Designing a minibinder against Cu-Zn superoxide dismutase

The binder covers a surface of Cu-Zn superoxide dismutase made mostly of loops and short helices, with many polar and charged side chains. The starting design, a 93-residue minibinder, meets it mainly through two helices. All structures and effects described here are a model's predictions, unverified by measurement.

Target sequence: MVKAVAVLRGDSKITGTVTFEQANESAPTTVSWNITGHDPNAERGMHIHQFGDNTNGCTSAGPHYNPFKKTHGAPTDEVRHVGDLGNIKTDAEGNAVGSVQDKLIKVIGAESILGRTIVVHAGTDDLGRGGNEESKKTGNAGPRPACGVIGIA

Starting binder sequence: GEEELKEFAILMRIAARGMREIFPDFDVELKEESKSVYYIRLRSKKEDLIVRFSEKSKKIRIYAGKKLIKELKSNPDFILDMGDYIFFDILLQ

This is the structural model for those sequences.
Amino acid sequence: MVKAVAVLRGDSKITGTVTFEQANESAPTTVSWNITGHDPNAERGMHIHQFGDNTNGCTSAGPHYNPFKKTHGAPTDEVRHVGDLGNIKTDAEGNAVGSVQDKLIKVIGAESILGRTIVVHAGTDDLGRGGNEESKKTGNAGPRPACGVIGIA
Amino acid sequence: GEEELKEFAILMRIAARGMREIFPDFDVELKEESKSVYYIRLRSKKEDLIVRFSEKSKKIRIYAGKKLIKELKSNPDFILDMGDYIFFDILLQ
């Protein structure tokens, strides 16, 4: 069992944690989040980005983590970036609490997410279905009000 | 203004770094033409592409040699994922 955690910070009211647990290299990773301060009653993009660099805030994290060179998709799509976790759902108070198991995200091995950045976006991820040039790259999820480097827990 | 141009310069350095990771077989070169215009040159044995970014016009222009082959609307998030676009929509096709 390897555990990792990111603490979400940024130039916004959005705060919280995202945790990752993987039993062994062949097991799926459990991703859990507890986030406050976002827009109420919304869906908002959450992705793992390539760099663990916060020197220019969340912009420094770079593009979606994409070690296998795929286009952007939903977490349930066969074709997706490894970092493509889709949307979190917020309640009436702007809180998002949830978890998923993901077969592509790894904490153990060569494509480990350790030292990379989880980003919560200002907008909704269109899951690659938005119909414009950007959709298959960013999901049109927009600005990055909060992010955190993924570290060993 | 000056703050937007400073952010643009930082954004361009991050974008070039991301492209170097996506294209390890390419020589990736970032050059400033002016405070509002940068280009990233992607060179390999088979390809020589220039991607020109203008903060003023909000456009991304992709050239093969001297020939303009694509023009795109620019924004910061798309700039950071431009390597993904080049791989799938320019090179893979």
């Amino acid at each position: 069992m390897v555990k990792a955690v990111a603490v979400l910070r940024g130039d916004s009211k959005i705060t919280g944690t995202v945790t990752f647990e993987q039993a062994n290299e062949s097991a799926p990773t459990t991703v859990s989040w507890n986030i406050t301060g976002h827009d109420p009653n919304a869906e908002r993009g959450m992705h793992i980005h390539q760099f663990g660099d916060n020197t220019n805030g969340c912009t420094s994290a770079g593009p979606h983590y994409n070690p296998f060179k795929k286009t952007h998709g939903a977490p349930t799509d066969e074709v997706r970036h490894v970092g493509d976790l889709g949307n979190i759902k917020t309640d009436a108070e702007g809180n998002a609490v949830g978890s998923v198991q993901d077969k592509l995200i790894k904490v153990i091995g060569a494509e480990s997410i350790l030292g990379r950045t989880i980003v919560v976006h200002a907008g909704t991820d269109d899951l690659g279905r938005g119909g414009n040039e950007e959709s298959k790259k960013t999901g049109n999820a927009g600005p990055r009000p909060a992010c955190g480097v993924i570290g060993i827990a | 203004g000056e703050e937007e141009l400073k952010e643009f310069a930082i954004l361009m350095r991050i974008a070039a770094r991301g492209m170097r990771e996506i294209f390890p077989d390419f020589d990736v070169e970032l050059k400033e033409e002016s405070k509002s215009v940068y280009y990233i040159r992607l060179r390999s044995k088979k390809e020589d592409l220039i991607v020109r970014f203008s903060e003023k016009s909000k456009k991304i222009r992709i050239y093969a040699g001297k020939k303009l082959i694509k023009e795109l609307k620019s924004n910061p998030d798309f700039i950071l994922d431009m390597g993904d676009y080049i791989f799938f929509d320019i090179l893979l096709q």

Each candidate is made from the best design so far and compared with it. Mutated positions always belong to the binder, and the residues they touch belong to the target.

1. Phe88, on the binder's second helix, rests against the target's Lys69, Lys70 and Thr71. How does Phe88Lys fare in the prediction? Far worse. The model finds no convincing way to dock it, plausibly because a positive charge replaces a hydrophobic group beside two target lysines.

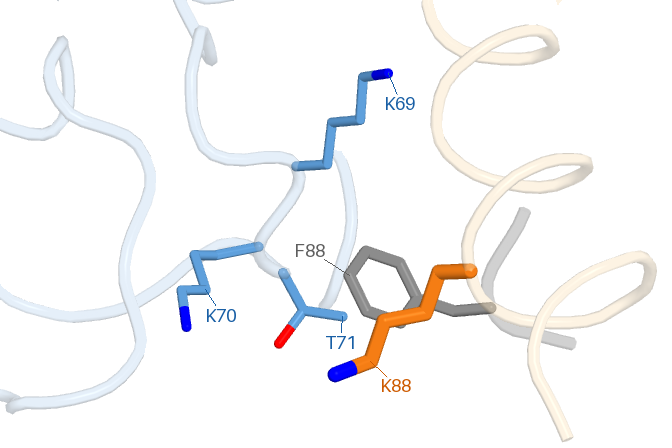
Phe88Lys near Lys69, Lys70 and Thr71, with the old side chain gray, the new one orange and target residues blue. These views use one predicted model apiece and draw its polar contacts as dashes; the discussion ignores those that don't recur across predictions.

2. Asn75, in the loop before the second helix, hydrogen-bonds to the target's Glu134. What is the computed verdict on Asn75Gly? Detrimental. The binder's placement becomes uncertain. Glycine has no side chain to make that bond, and it may also loosen the loop.

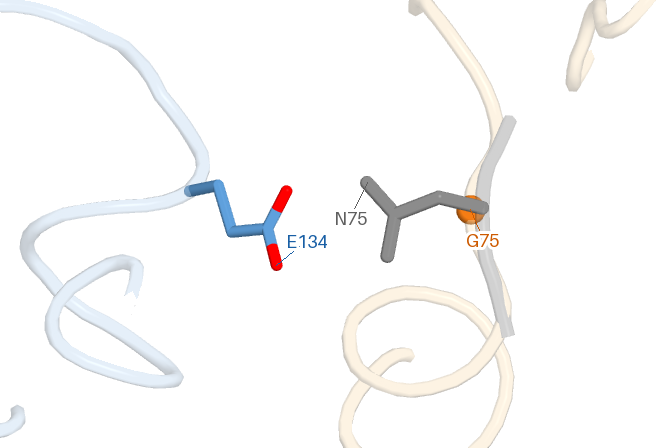
Asn75Gly beside the target's Glu134.

3. Ile10, on the first helix, lies against the target's Asn56. How does Ile10Val affect predicted binding? Hardly at all. Valine still reaches Asn56, so isoleucine's extra carbon seems to add little. The design keeps Ile10.

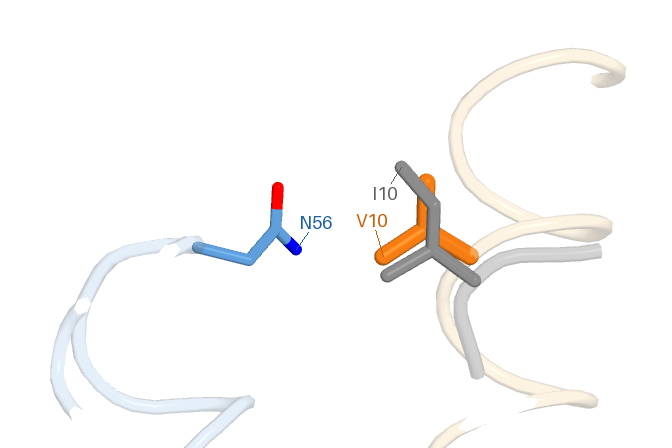
Ile10Val beside the target's Asn56.

4. Asp89, on the second helix, forms a salt bridge with the target's Lys137 but also sits near the like charge of Glu133. Is Asp89Tyr a predicted gain, a loss or neutral? A large loss. No reliable complex emerges. Giving up the salt bridge and adding a bulky ring probably cost more than any relief from repulsion.

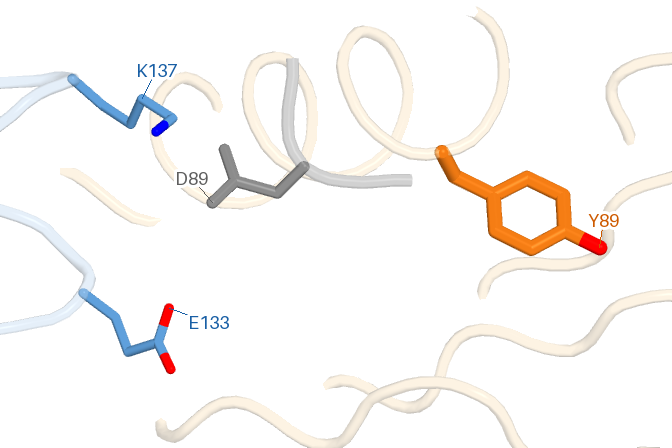
Asp89Tyr laid onto the earlier design's pose, near Glu133 and Lys137.

5. Phe78, early in the second helix, packs against the target's Glu133, Glu134 and Lys137. Is Phe78Asp expected to bind more or less avidly? Much less avidly. The model cannot settle on a pose, likely because aspartate strips away nonpolar surface and brings a negative charge up to two glutamates.

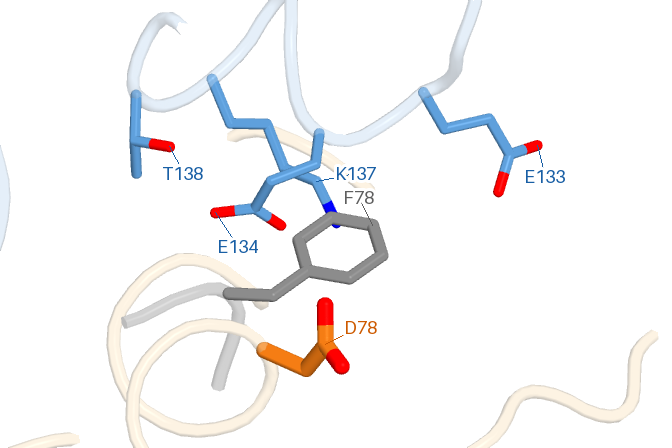
Phe78Asp near the target's Glu133, Glu134, Lys137 and Thr138.

6. Asp84, midway along the second helix, hydrogen-bonds to the target's Asn66 and His81 and touches Lys137. Is Asp84Arg neutral for predicted binding? No, it is strongly detrimental. The docking becomes unreliable. A long, positive arginine is presumably a poor substitute for a compact hydrogen-bond acceptor, especially beside Lys137.

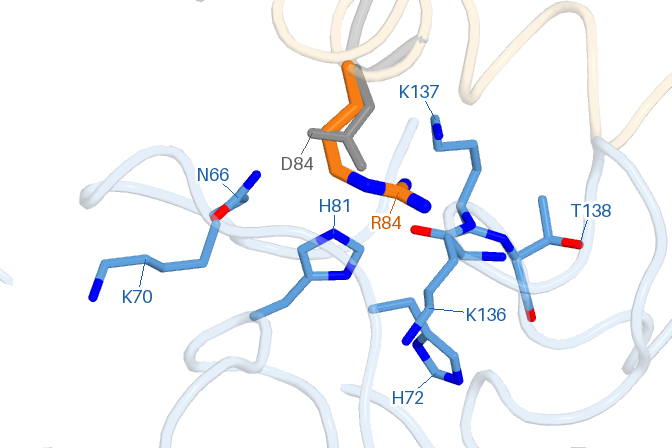
Asp84Arg laid onto the earlier design's pose, near Asn66, His81 and Lys137.

7. Asp77, near the start of the second helix, forms a salt bridge with the target's Arg144, touches Thr138 and lies close to the negative Glu134. How does Asp77Glu fare in the model? Better, and it becomes the best design so far. Glutamate keeps the bridge and the Thr138 contact while adding packing against Gly142 and Arg144. Its extra carbon appears to carry the charge clear of Glu134.

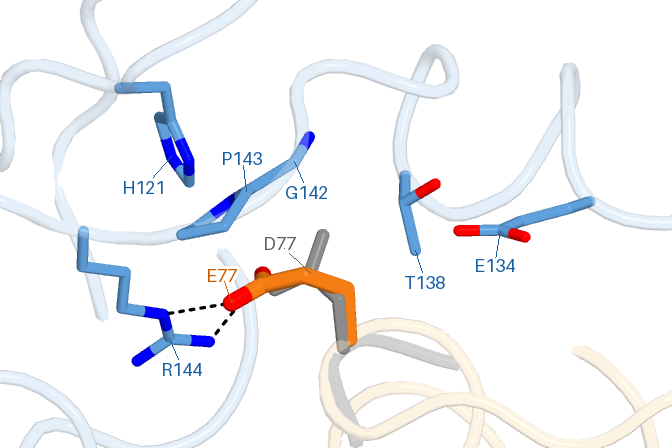
Asp77Glu among the target's Glu134, Thr138, Gly142 and Arg144.

8. Glu21, on the first helix, leans on the target's Gln50 and Phe51. What is the predicted verdict on Glu21Asp? Highly detrimental. The candidate has no dependable pose. The charge is unchanged, so shorter reach may matter in this particular design, though the contacts do not explain so large a drop.

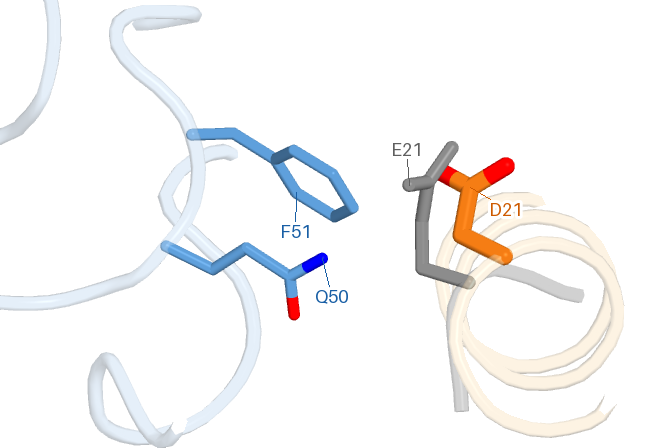
Glu21Asp laid onto the earlier design's pose, near Gln50 and Phe51.

9. Ile22, also on the first helix, meets the target's Lys69 through a backbone hydrogen bond. How is computed binding affected by Ile22Phe? Positively, so the mutation is carried forward. The bond survives, and the ring now packs against Lys69, whose long carbon stem is a good partner for an aromatic face. That likely outweighs the binder's Glu21 losing its packing on Gln50.

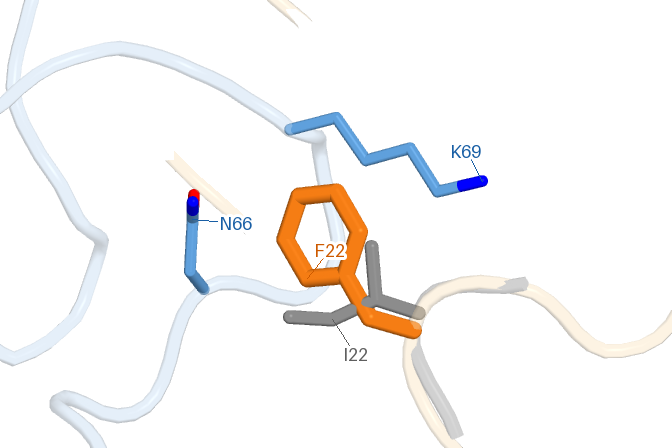
Ile22Phe near the target's Asn66 and Lys69.

10. Phe88 still rests on the target's Lys69, Lys70 and Thr71. Does the model make Phe88Leu a gain, a loss or neutral? A gain, and Leu88 stays. Leucine touches Lys70 and Thr71 but leaves Lys69. Meanwhile the binder's Asp81 adds a hydrogen bond to the target's His64 and stops packing on Lys137. A smaller, still hydrophobic side chain may let the helix settle more comfortably.

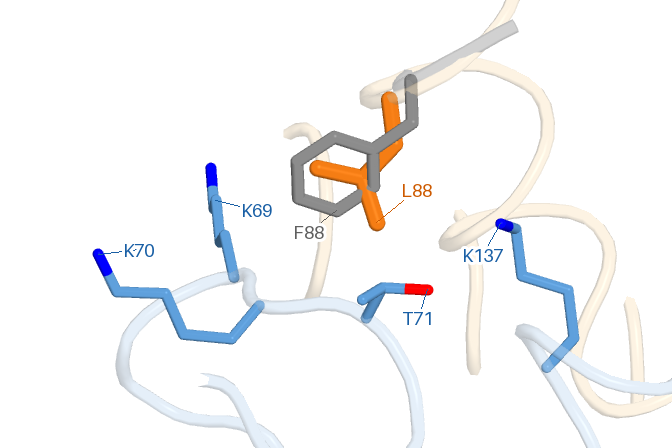
Phe88Leu near the target's Lys69, Lys70, Thr71 and Lys137.

11. At this stage Ile10 touches the target's Asn56, Glu21 hydrogen-bonds to Gln50 and packs on Phe51, and Phe78 lies against Glu133, Glu134 and Lys137. Is Ile10His/Glu21Asp/Phe78Ile predicted to bind more or less avidly? More avidly, and all three mutations are kept. His10 hydrogen-bonds to Asn56 and Thr59 and packs against both and Ser60. Asp21 holds only Gln50, and Ile78 only Glu134. Elsewhere in the binder, Leu11 and Leu80 pick up Thr59 as Ile14 lets go of it, Lys73 forms a salt bridge with Glu134 as Asn75 loses its bond there, and Glu77 leaves Thr138. Histidine's new bonds are a tempting explanation, but no single mutation can be credited. Glu21Asp did badly alone, so its effect apparently depends on its surroundings.

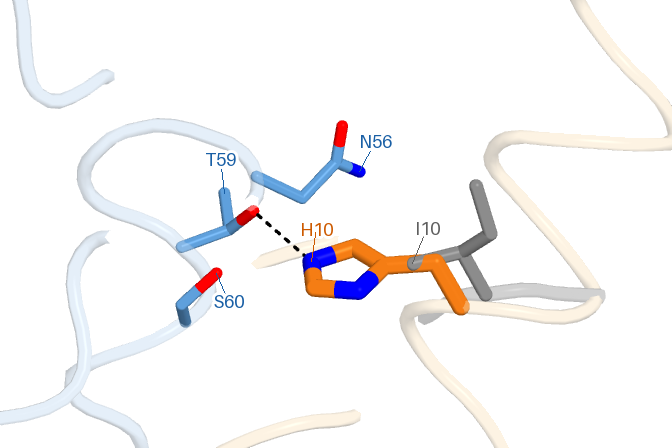
Ile10His beside the target's Asn56, Thr59 and Ser60.

12. Lys73, on a binder strand, now pairs with the target's Glu134. Is Lys73Val a neutral change in the prediction? Yes, roughly, and Lys73 remains. Valine makes no lasting contact with the target, which suggests that the salt bridge is worth little, perhaps because water competes for both charges.

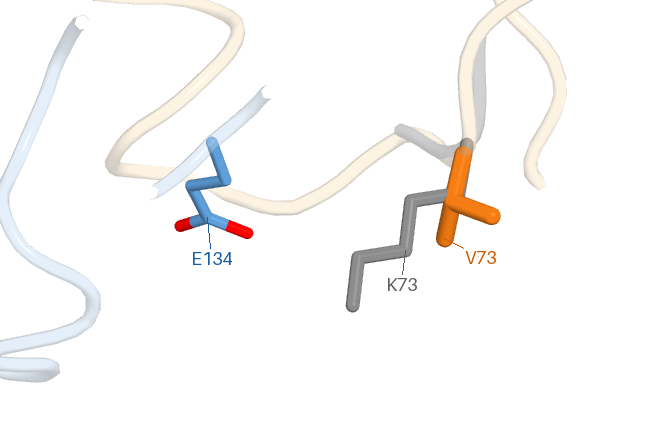
Lys73Val near the target's Glu134.

13. Arg17, on the first helix, lies against the target's Phe51 and forms a salt bridge with Asp53. How does Arg17Glu fare in the model? Far worse. Glutamate only grazes Phe51, and the bridge is gone. Reversing the charge probably turns attraction to Asp53 into repulsion.

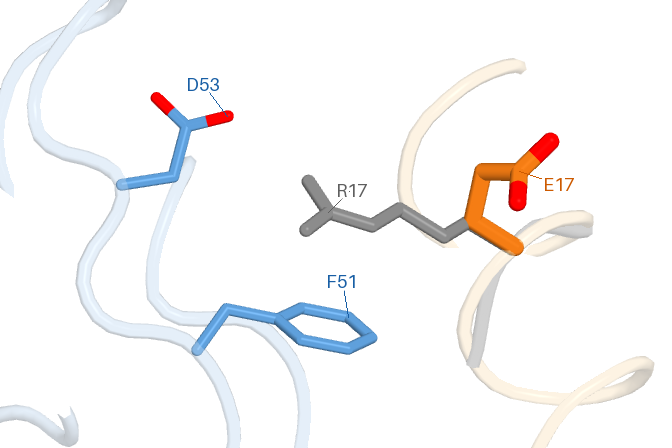
Arg17Glu near the target's Phe51 and Asp53.

14. Glu77 packs against the target's Gly142 and Arg144 and makes a salt bridge with the latter. What is the computed verdict on Glu77Lys? Severely detrimental. The model can no longer place the binder with confidence, most likely because one positive charge now faces another.

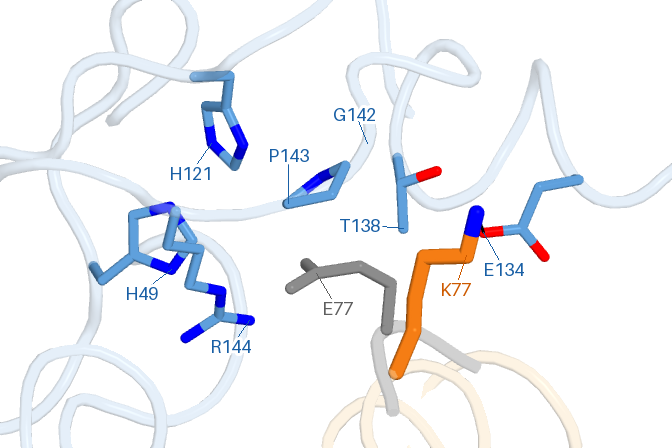
Glu77Lys near the target's Gly142, Pro143 and Arg144.

15. Starting again from Glu77, with its contacts to the target's Gly142 and Arg144, how does Glu77Tyr affect predicted binding? Very negatively. Tyrosine packs on Gly142 and Pro143, but the Arg144 salt bridge disappears, as does the one from the binder's Lys73 to Glu134. Since that second bridge seemed dispensable, the missing acid at position 77 is the likelier cause.

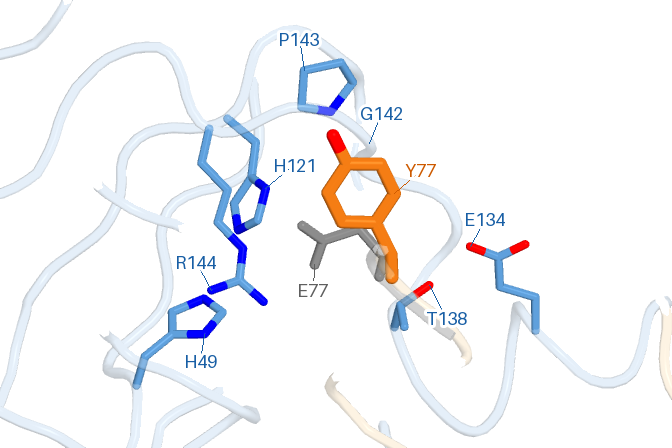
Glu77Tyr near the target's Gly142, Pro143 and Arg144.

16. His10 engages the target's Asn56, Thr59 and Ser60, Phe22 now packs on Asn66 as well as Lys69, and Phe87 on the second helix touches Lys69. Is His10Gln/Phe22Leu/Phe87Val a predicted gain, a loss or neutral? A loss. Gln10 merely touches Asn56, without hydrogen bonds. Leu22 and Val87 still reach Lys69, but position 22 loses its backbone bond and its Asn66 contact. The binder's Ile14 regains Thr59 and Asp21 picks up Phe51, apparently too little to compensate. The blame cannot be assigned to any one mutation.

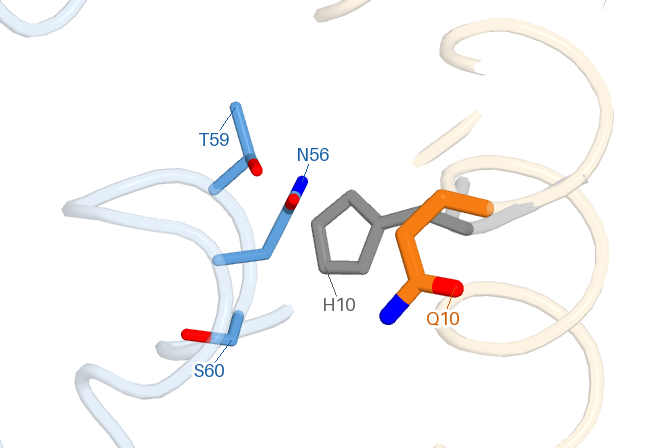
His10Gln beside the target's Asn56, Thr59 and Ser60.

17. Phe22 packs on the target's Asn66 and Lys69, with a backbone hydrogen bond to the latter. Is Phe22Trp expected to bind more or less avidly? Less avidly. Tryptophan keeps both interactions with Lys69 but loses Asn66, so the larger ring may fit this spot less well.

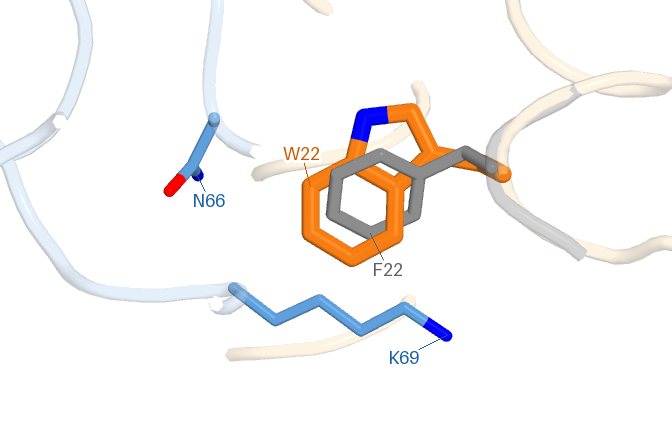
Phe22Trp near the target's Asn66 and Lys69.

The best design overall is candidate 11, which carries Ile10His/Glu21Asp/Ile22Phe/Asp77Glu/Phe78Ile/Phe88Leu. It is predicted to bind far better than the starting design, with a confidently modelled interface.

Final binder sequence: GEEELKEFAHLMRIAARGMRDFFPDFDVELKEESKSVYYIRLRSKKEDLIVRFSEKSKKIRIYAGKKLIKELKSNPEIILDMGDYIFLDILLQ

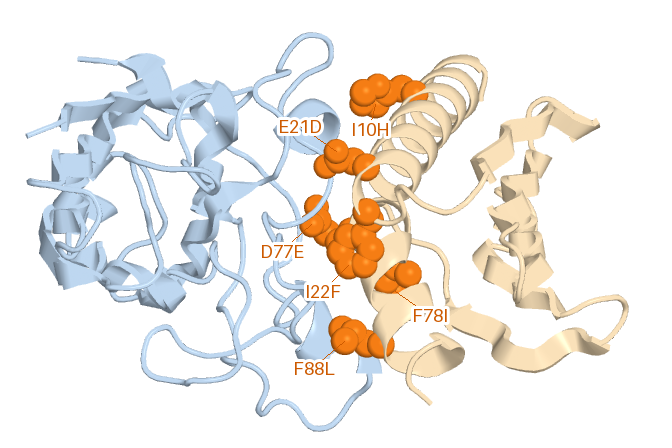
The final complex, with the target pale blue, the binder pale orange and side chains that differ from the start as orange spheres.

What does this target want from a binder? The predictions favor well-placed charges: glutamate at binder position 77 for the target's Arg144, arginine at 17 for Asp53, aspartate at 89 for Lys137, and aspartate at 84 for Asn66 and His81. The binder's Asp81 also bonds to His64, though it was never varied.

Around the target's Lys69, Lys70 and Thr71, the model prefers hydrophobic side chains of the right size: phenylalanine over isoleucine or tryptophan at binder position 22, and leucine over phenylalanine at 88. Histidine at 10, bonding to Asn56 and Thr59, and a nonpolar residue at 78 both appear compatible, although His10 and Ile78 only ever arrived together with Asp21.

The predictions argue against reversing the charge at binder positions 17, 77 or 84, trading the acid at 77 or 89 for tyrosine, and placing lysine at 88 or aspartate at 78, where each meets like charges on the target. Glycine at 75 and Glu21Asp on its own are also disfavored in the designs where they were tried.